Client: The target is a BON domain-containing protein from the Terrabacteria group: MPLEDKQTRRLVEREVAKHPIDSSLMTVAVINGVAYLGGRAGPLRGALGRGVDVKRELGLIAEAVSQLRGIQDVVNDVQLGL

The starting antibody Fv, numbered sequentially along each chain, is: VH: QVQLVQSGAEVKKPGSSVKVSCKASGGTYNIYAISWVRQAPGQGLEWMGWIIPILGITNYAQKFQGRVIITADESSNTAYMELNSLKSEDTAVYYCAKDVGNDEGSKIKDLNNGLEIWGQGTMVTVSS VL: DIVLTQTPLSLPVSLGDQASISCRSSQSLEDIFNNNALHWYLQKPGQSPKLLIYKASNRASGVPDRFSGSGSGTDFTLKISRVEAEDLGVYFCSQNLQVSLYTFGAGTKLELK

Folding the sequences together gives this model.
Amino acid sequence: MPLEDKQTRRLVEREVAKHPIDSSLMTVAVINGVAYLGGRAGPLRGALGRGVDVKRELGLIAEAVSQLRGIQDVVNDVQLGL
Amino acid sequence: QVQLVQSGAEVKKPGSSVKVSCKASGGTYNIYAISWVRQAPGQGLEWMGWIIPILGITNYAQKFQGRVIITADESSNTAYMELNSLKSEDTAVYYCAKDVGNDEGSKIKDLNNGLEIWGQGTMVTVSS
Amino acid sequence: DIVLTQTPLSLPVSLGDQASISCRSSQSLEDIFNNNALHWYLQKPGQSPKLLIYKASNRASGVPDRFSGSGSGTDFTLKISRVEAEDLGVYFCSQNLQVSLYTFGAGTKLELK
Repeated sequence: MPLEDKQTRRLVEREVAKHPIDSSLMTVAVINGVAYLGGRAGPLRGALGRGVDVKRELGLIAEAVSQLRGIQDVVNDVQLGL
Repeated sequence: QVQLVQSGAEVKKPGSSVKVSCKASGGTYNIYAISWVRQAPGQGLEWMGWIIPILGITNYAQKFQGRVIITADESSNTAYMELNSLKSEDTAVYYCAKDVGNDEGSKIKDLNNGLEIWGQGTMVTVSS
Repeated sequence: DIVLTQTPLSLPVSLGDQASISCRSSQSLEDIFNNNALHWYLQKPGQSPKLLIYKASNRASGVPDRFSGSGSGTDFTLKISRVEAEDLGVYFCSQNLQVSLYTFGAGTKLELK
């Protein structure tokens, strides 16, 4: 099996972190240009999470990751709720 | 066109284990998940778990957690399902199945597309 | 756990009849892409299940247009406009909304009167 692309994974992780959601339980992997987004995501606590649609944010994340250099495909397997 | 070919039928005693193989052939093995589903005689379909072979990531139905081990050997394009501590109620046909993912034009593949490609099934009989 | 309830469990028909099969979910099946993660399979005797409809309303490759799926949220329907002999068998709905965890309805047997 090819090794995980650690540099591209870091770009994906940075993209995820730009969004106002609790992504602490998300799993990110990048192998052979395929980004896997898994685990769980939910709303941030308090004012930071107020009015945020986590489902919509996850869709925006998947789209943004798909546009990153070195990404051919995105597999989205993120579950809503922490 | 990808095809899934499973190992042959098995007869097992209670308390033993079974390992069923599922070999993918006939196309690009861009596999996002392989599921295992069983069907007891005259009964409905019961999902057991899945694996994403390129990542080695697995997820198991709660009923089978602790008894099922799903693995894959990407070099041989083969997935395996091992069920331990067999009981008579584990007598069933065991299927492997995969989704096809989203349309070819989309870079985003979700795992919610259903199971389009099924293996032929492997009968496992557990009797004393 | 998401429970799928199919009705009826047995559906006797004559060839040429319309047929309608219901699947109800214990919770909404709308995914993060605003699709309903609800699928329909036909299993003919002695065969593996075959995907008919995915994401509530999309026909799988090679499925005749007499099959149609509809519904959203928690209530879904499979319709066959004119039943043919090759359509007889057991129909299952399934869902895989959360963590790619599949569950199946109990099945509806479409059989001749």

Consultant: All structures and binding effects here are predicted by a model, not measured in experiments.

Client: The first trial makes VH L111W and VL F33L. The leucine rests on target V75 and D77, the phenylalanine on target N76. What happens?

Consultant: A predicted loss. The tryptophan keeps only V75, VL L33 has no stable contact, and VH K109 loses its backbone hydrogen bond to target N76. That may outweigh new VL contacts with target N76 and Q79.

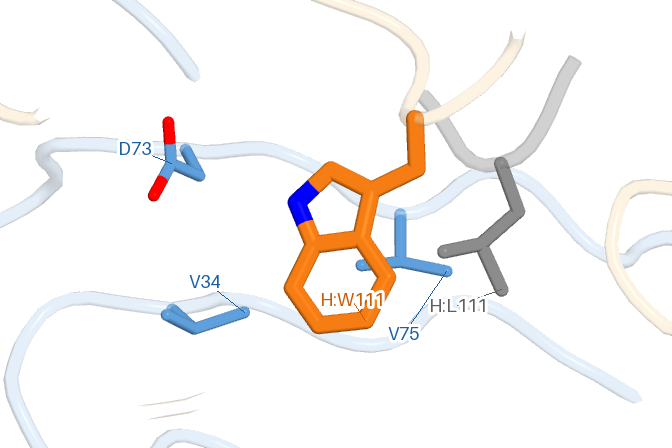
VH L111W beside target V34, D73 and V75, with the old side chain gray, the new one orange and target residues blue. Dashes in these pictures mark polar contacts in a single prediction; a bond that most other predictions lack is treated as absent in the text.

Client: Next come VH K107T and VL V99L. The lysine hydrogen-bonds to the backbone of target S66, I71 and V74; the valine touches target Q79.

Consultant: The predicted loss is large, with no reliable placement of the antibody. Threonine may be too short to replace the lysine's side-chain bonds.

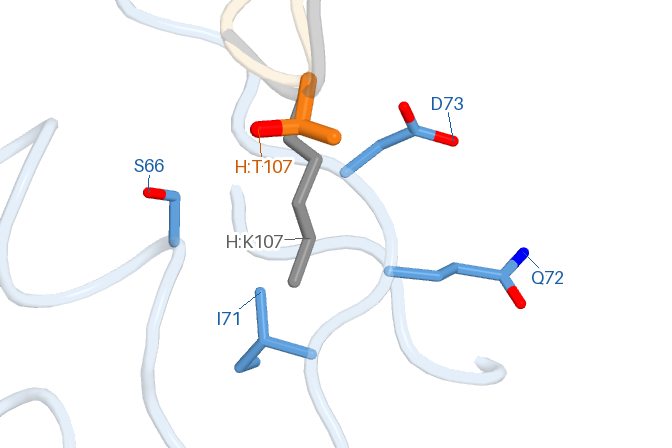
VH K107T with target S66, I71, Q72 and D73.

Client: What about VL I32F and S100T? The isoleucine lies against target K55, L58 and L80; the serine has no lasting contact.

Consultant: They bring a large predicted loss. Phenylalanine adds target N76 and V78, and threonine bonds to target D77, but VH K109 and VL F33 lose their links to N76. Added bulk may disturb the backbone pairing there.

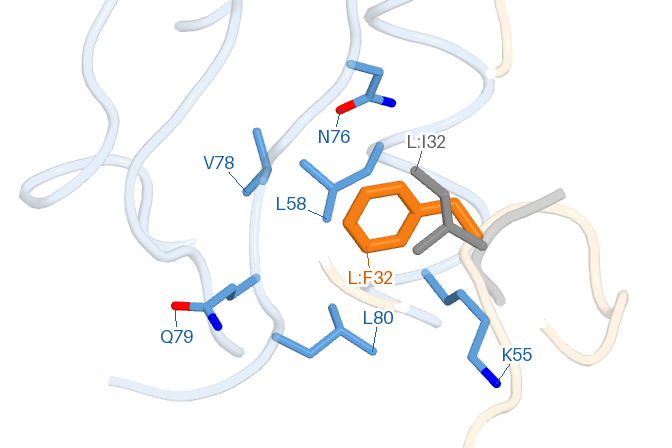
VL I32F with target K55, L58, N76, V78 and L80.

Client: And VH I52Y with S106Y? The isoleucine meets target Y36, and the serine grazes target D73.

Consultant: Another large predicted loss. No dependable pose emerges, so contacts cannot tell us which tyrosine is responsible.

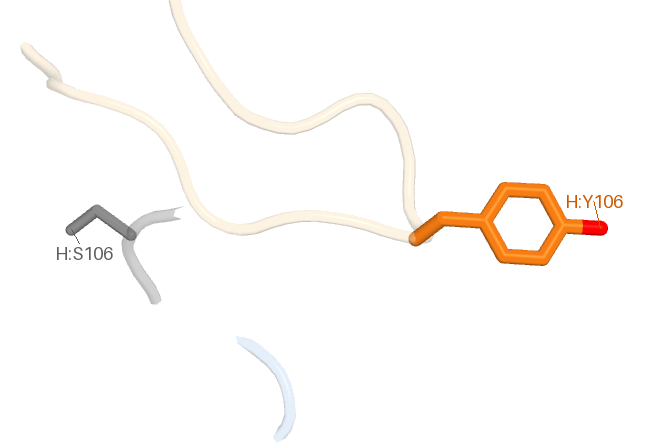
A close-up of VH S106Y.

Client: Now VH L55I and K109Y. The leucine touches target I31 and Y36. The lysine forms a salt bridge with target D73 and pairs backbones with V74 and N76.

Consultant: A predicted gain, making this the current lead. The isoleucine adds target V34, while tyrosine keeps the backbone bonds and trades the salt bridge for packing on target V75. VH I54 gains a backbone bond to target N32, though VH I52 leaves target Y36. These strands seem to suit hydrophobic cover, but neither change can be credited alone.

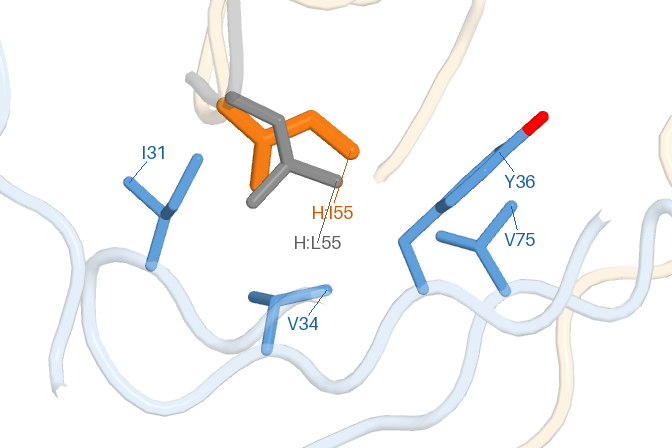
VH L55I with target I31, V34, Y36 and V75.

Client: On that lead, what do VH K107R and I108E do? The lysine holds target S66, Q72 and V74; the isoleucine sits on target helix residues A62 and E63.

Consultant: They cause a large predicted loss and leave the pose uncertain. Glutamate may be repelled by E63, and arginine's broader tip may fit poorly despite keeping the charge.

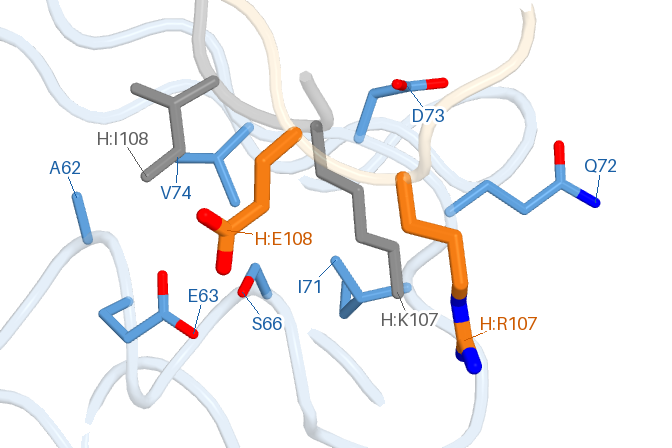
VH K107R and I108E with target A62, E63, S66, Q72 and V74.

Client: Consider VH I54L and K107Y. The isoleucine touches target V34 and bonds through its backbone to target N32; the lysine's contacts are as before.

Consultant: A large loss is predicted, again without a trustworthy pose. A rigid ring probably cannot mimic the flexible lysine, though the leucine may contribute.

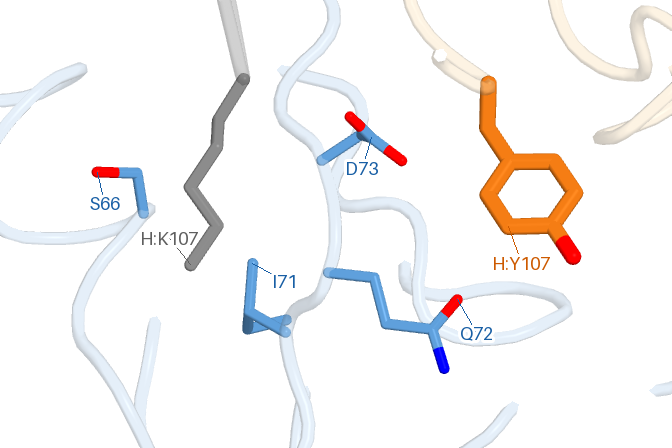
VH K107Y with target S66, I71, Q72 and D73.

Client: How do VH I31V and I57T fare? The first isoleucine contacts target V34 and D73, the second target Y36.

Consultant: The result is a large predicted loss. Neither smaller residue keeps a stable contact, suggesting that too much nonpolar cover is removed from the strands.

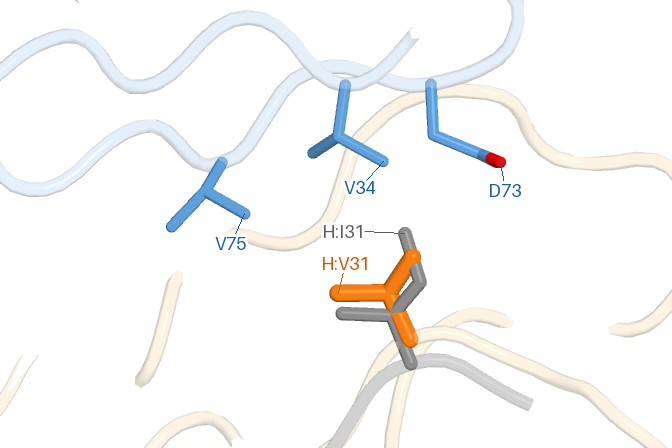
VH I31V with target V34, D73 and V75.

Client: Next are VH Y29R, VH I55F and VL V99T. The tyrosine has no regular partner, the isoleucine covers target I31, V34 and Y36, and the valine now touches target D77.

Consultant: This trial gives a large predicted loss. The antibody shifts, none of the new residues holds a contact, and the bond to target N32 goes. Phenylalanine may be too bulky for the isoleucine's patch.

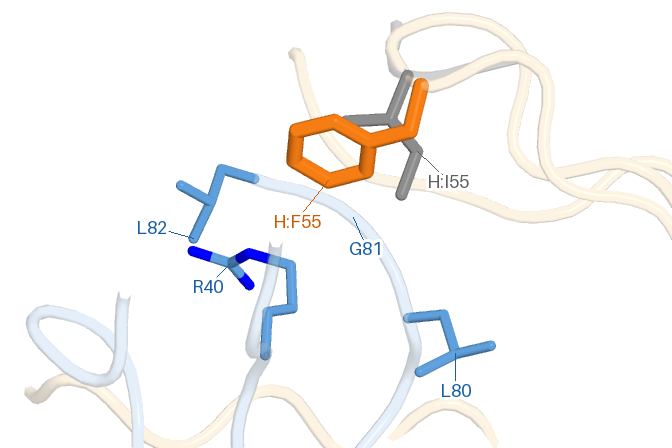
VH I55F with target R40, L80, G81 and L82.

Client: What of VH N102S with VL N34D and V99E? The asparagines brush target D73 and K55 respectively, and the valine rests on target D77.

Consultant: That is a predicted loss. Aspartate gains a salt bridge to K55, but VL D31 loses its backbone bond there, and serine makes no lasting contact. Glutamate only skims target G39, R40, D77 and Q79, perhaps repelled by D77.

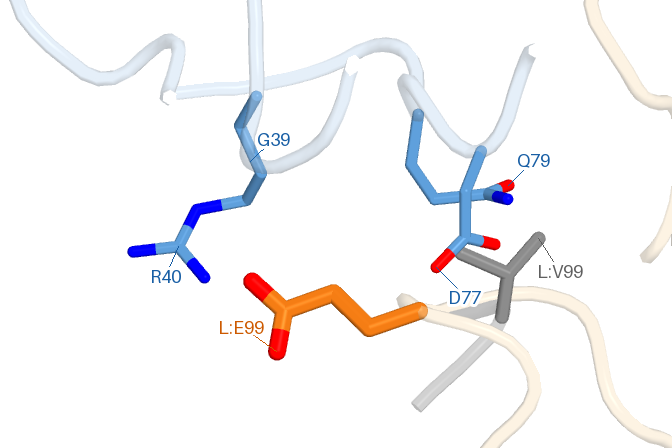
VL V99E with target G39, R40, D77 and Q79.

Client: And VH I55L with VL S100L? The isoleucine covers target I31, V34 and Y36; the serine lightly touches target D77 and Q79.

Consultant: A loss is predicted. VH L55 drops target I31, and VL L100 finds no stable partner. Isoleucine's branching may fit the patch better, although the trial does not isolate it.

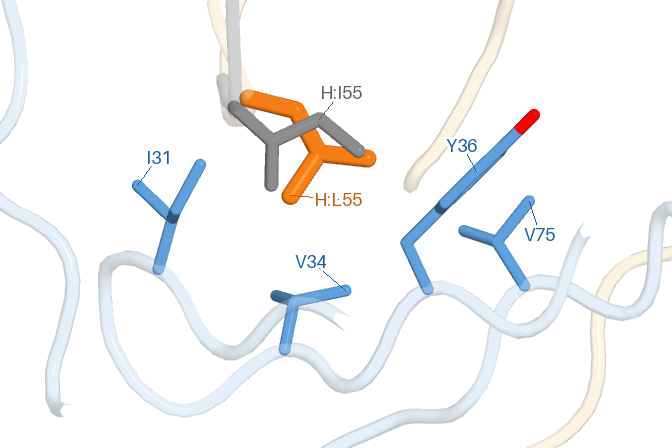
VH I55L with target I31, V34, Y36 and V75.

Client: Now VH N30G, VH D110S and VL V99G. The asparagine has no persistent contact, the aspartate grazes target N76, and the valine sits on target D77.

Consultant: Together they give a predicted gain and become the current lead. Serine still grazes N76, and VL G99 just brushes target D77 and Q79. The contacts do not explain the gain; less bulk and negative charge near D77 might help.

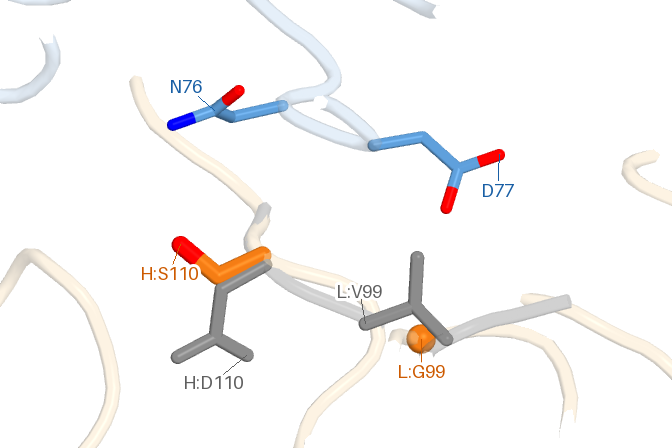
VL V99G and VH D110S with target N76 and D77.

Client: What follows from VH I31V and V100P? The isoleucine touches target V34 and D73; VH V100 has no stable contact.

Consultant: A predicted gain, so both join the current lead. VH V31 keeps both contacts, and proline makes none, though it might stiffen its loop. This casts suspicion on VH I57T in the earlier pairing with I31V, albeit in a different background.

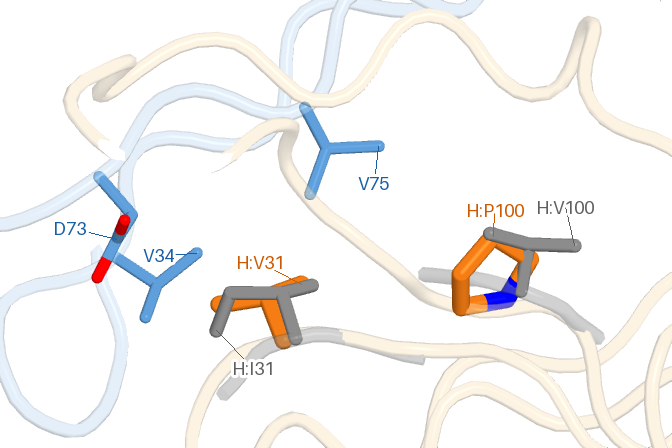
VH I31V and V100P with target V34, D73 and V75.

Client: Next, VH S106Y and VL G99T. The serine skims target D73, and the glycine's backbone now bonds to target Q79.

Consultant: The pair yields a predicted loss. Tyrosine still only skims D73, threonine swaps the Q79 bond for bonding and packing with target D77, and VL N34 bonds to target K55. Glycine may allow a backbone shape worth more than these additions.

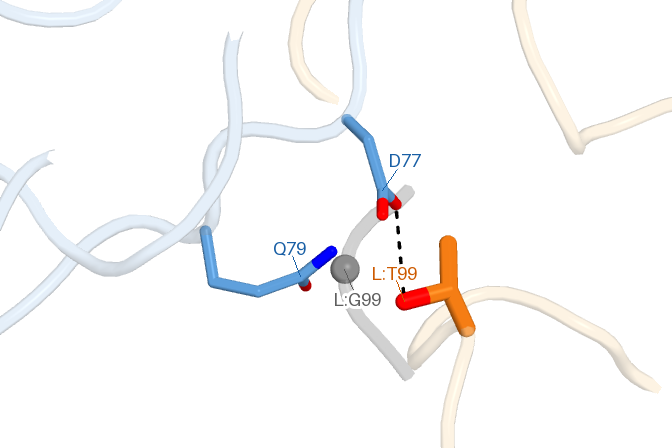
VL G99T with target D77 and Q79.

Client: How about VH I57R and K107F? The isoleucine lies on target Y36; the lysine engages target S66, Q72 and V74.

Consultant: The predicted loss is large, and no convincing pose remains. Phenylalanine's side chain cannot hydrogen-bond to S66, and arginine may cover Y36 poorly.

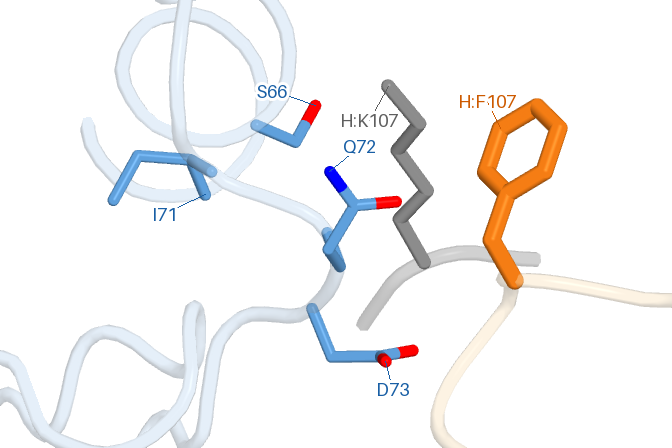
VH K107F with target S66, I71, Q72 and D73.

Client: Then VH I108F, VH L111R and VL G99Y? The isoleucine meets target A62 and E63, the leucine target D77, and the glycine target Q79.

Consultant: These produce a large predicted loss, with the pose unresolved. Three larger side chains may crowd the interface.

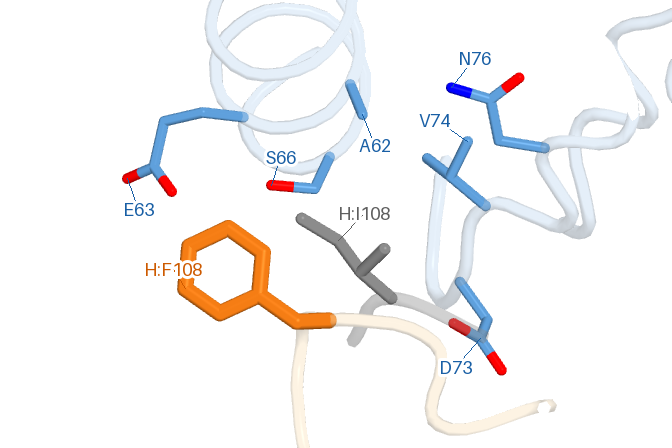
VH I108F with target A62, E63, S66 and V74.

Client: And VL I32G with Q98L? The isoleucine leans on target K55; the glutamine hydrogen-bonds to target N76.

Consultant: A large predicted loss. Glycine hardly reaches K55, and leucine only grazes target Q79. The lost packing and hydrogen bond are both plausible causes.

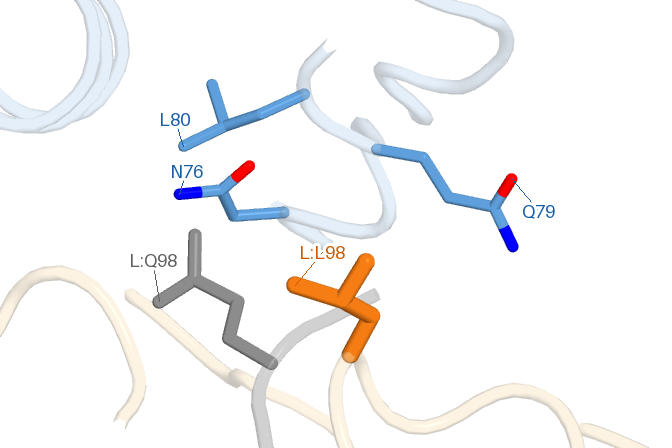
VL Q98L with target N76, Q79 and L80.

Client: Which design is best overall?

Consultant: The current lead, a large predicted gain over the start, carrying VH N30G, I31V, L55I, V100P, K109Y and D110S with VL V99G: VH: QVQLVQSGAEVKKPGSSVKVSCKASGGTYGVYAISWVRQAPGQGLEWMGWIIPIIGITNYAQKFQGRVIITADESSNTAYMELNSLKSEDTAVYYCAKDPGNDEGSKIYSLNNGLEIWGQGTMVTVSS VL: DIVLTQTPLSLPVSLGDQASISCRSSQSLEDIFNNNALHWYLQKPGQSPKLLIYKASNRASGVPDRFSGSGSGTDFTLKISRVEAEDLGVYFCSQNLQGSLYTFGAGTKLELK

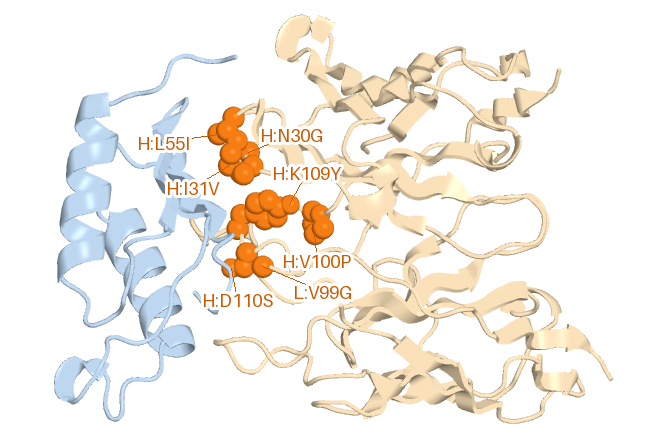
The final complex, with the target pale blue, the binder pale orange and side chains that differ from the start as orange spheres.

Client: What does this target want from a binder?

Consultant: The predictions favor a loop that pairs backbones with target V74 and N76 through VH K107 and Y109. The lysine also bonds to target S66, the tyrosine covers target V75, and aliphatic VH I108 and L111 rest on the target's helix and D77 respectively. They also favor branched hydrophobic residues at VH 31, 52, 54, 55 and 57, over target I31, V34, Y36 and V75. In VL, they prefer isoleucine at 32 against target K55, glutamine at 98 bonding to target N76, and glycine at 99 beside target Q79.

They argue against replacing VH K107, putting aromatic rings at the aliphatic contacts, or placing acids near target E63 and D77. Since every trial combines changes, each single-position preference remains an inference.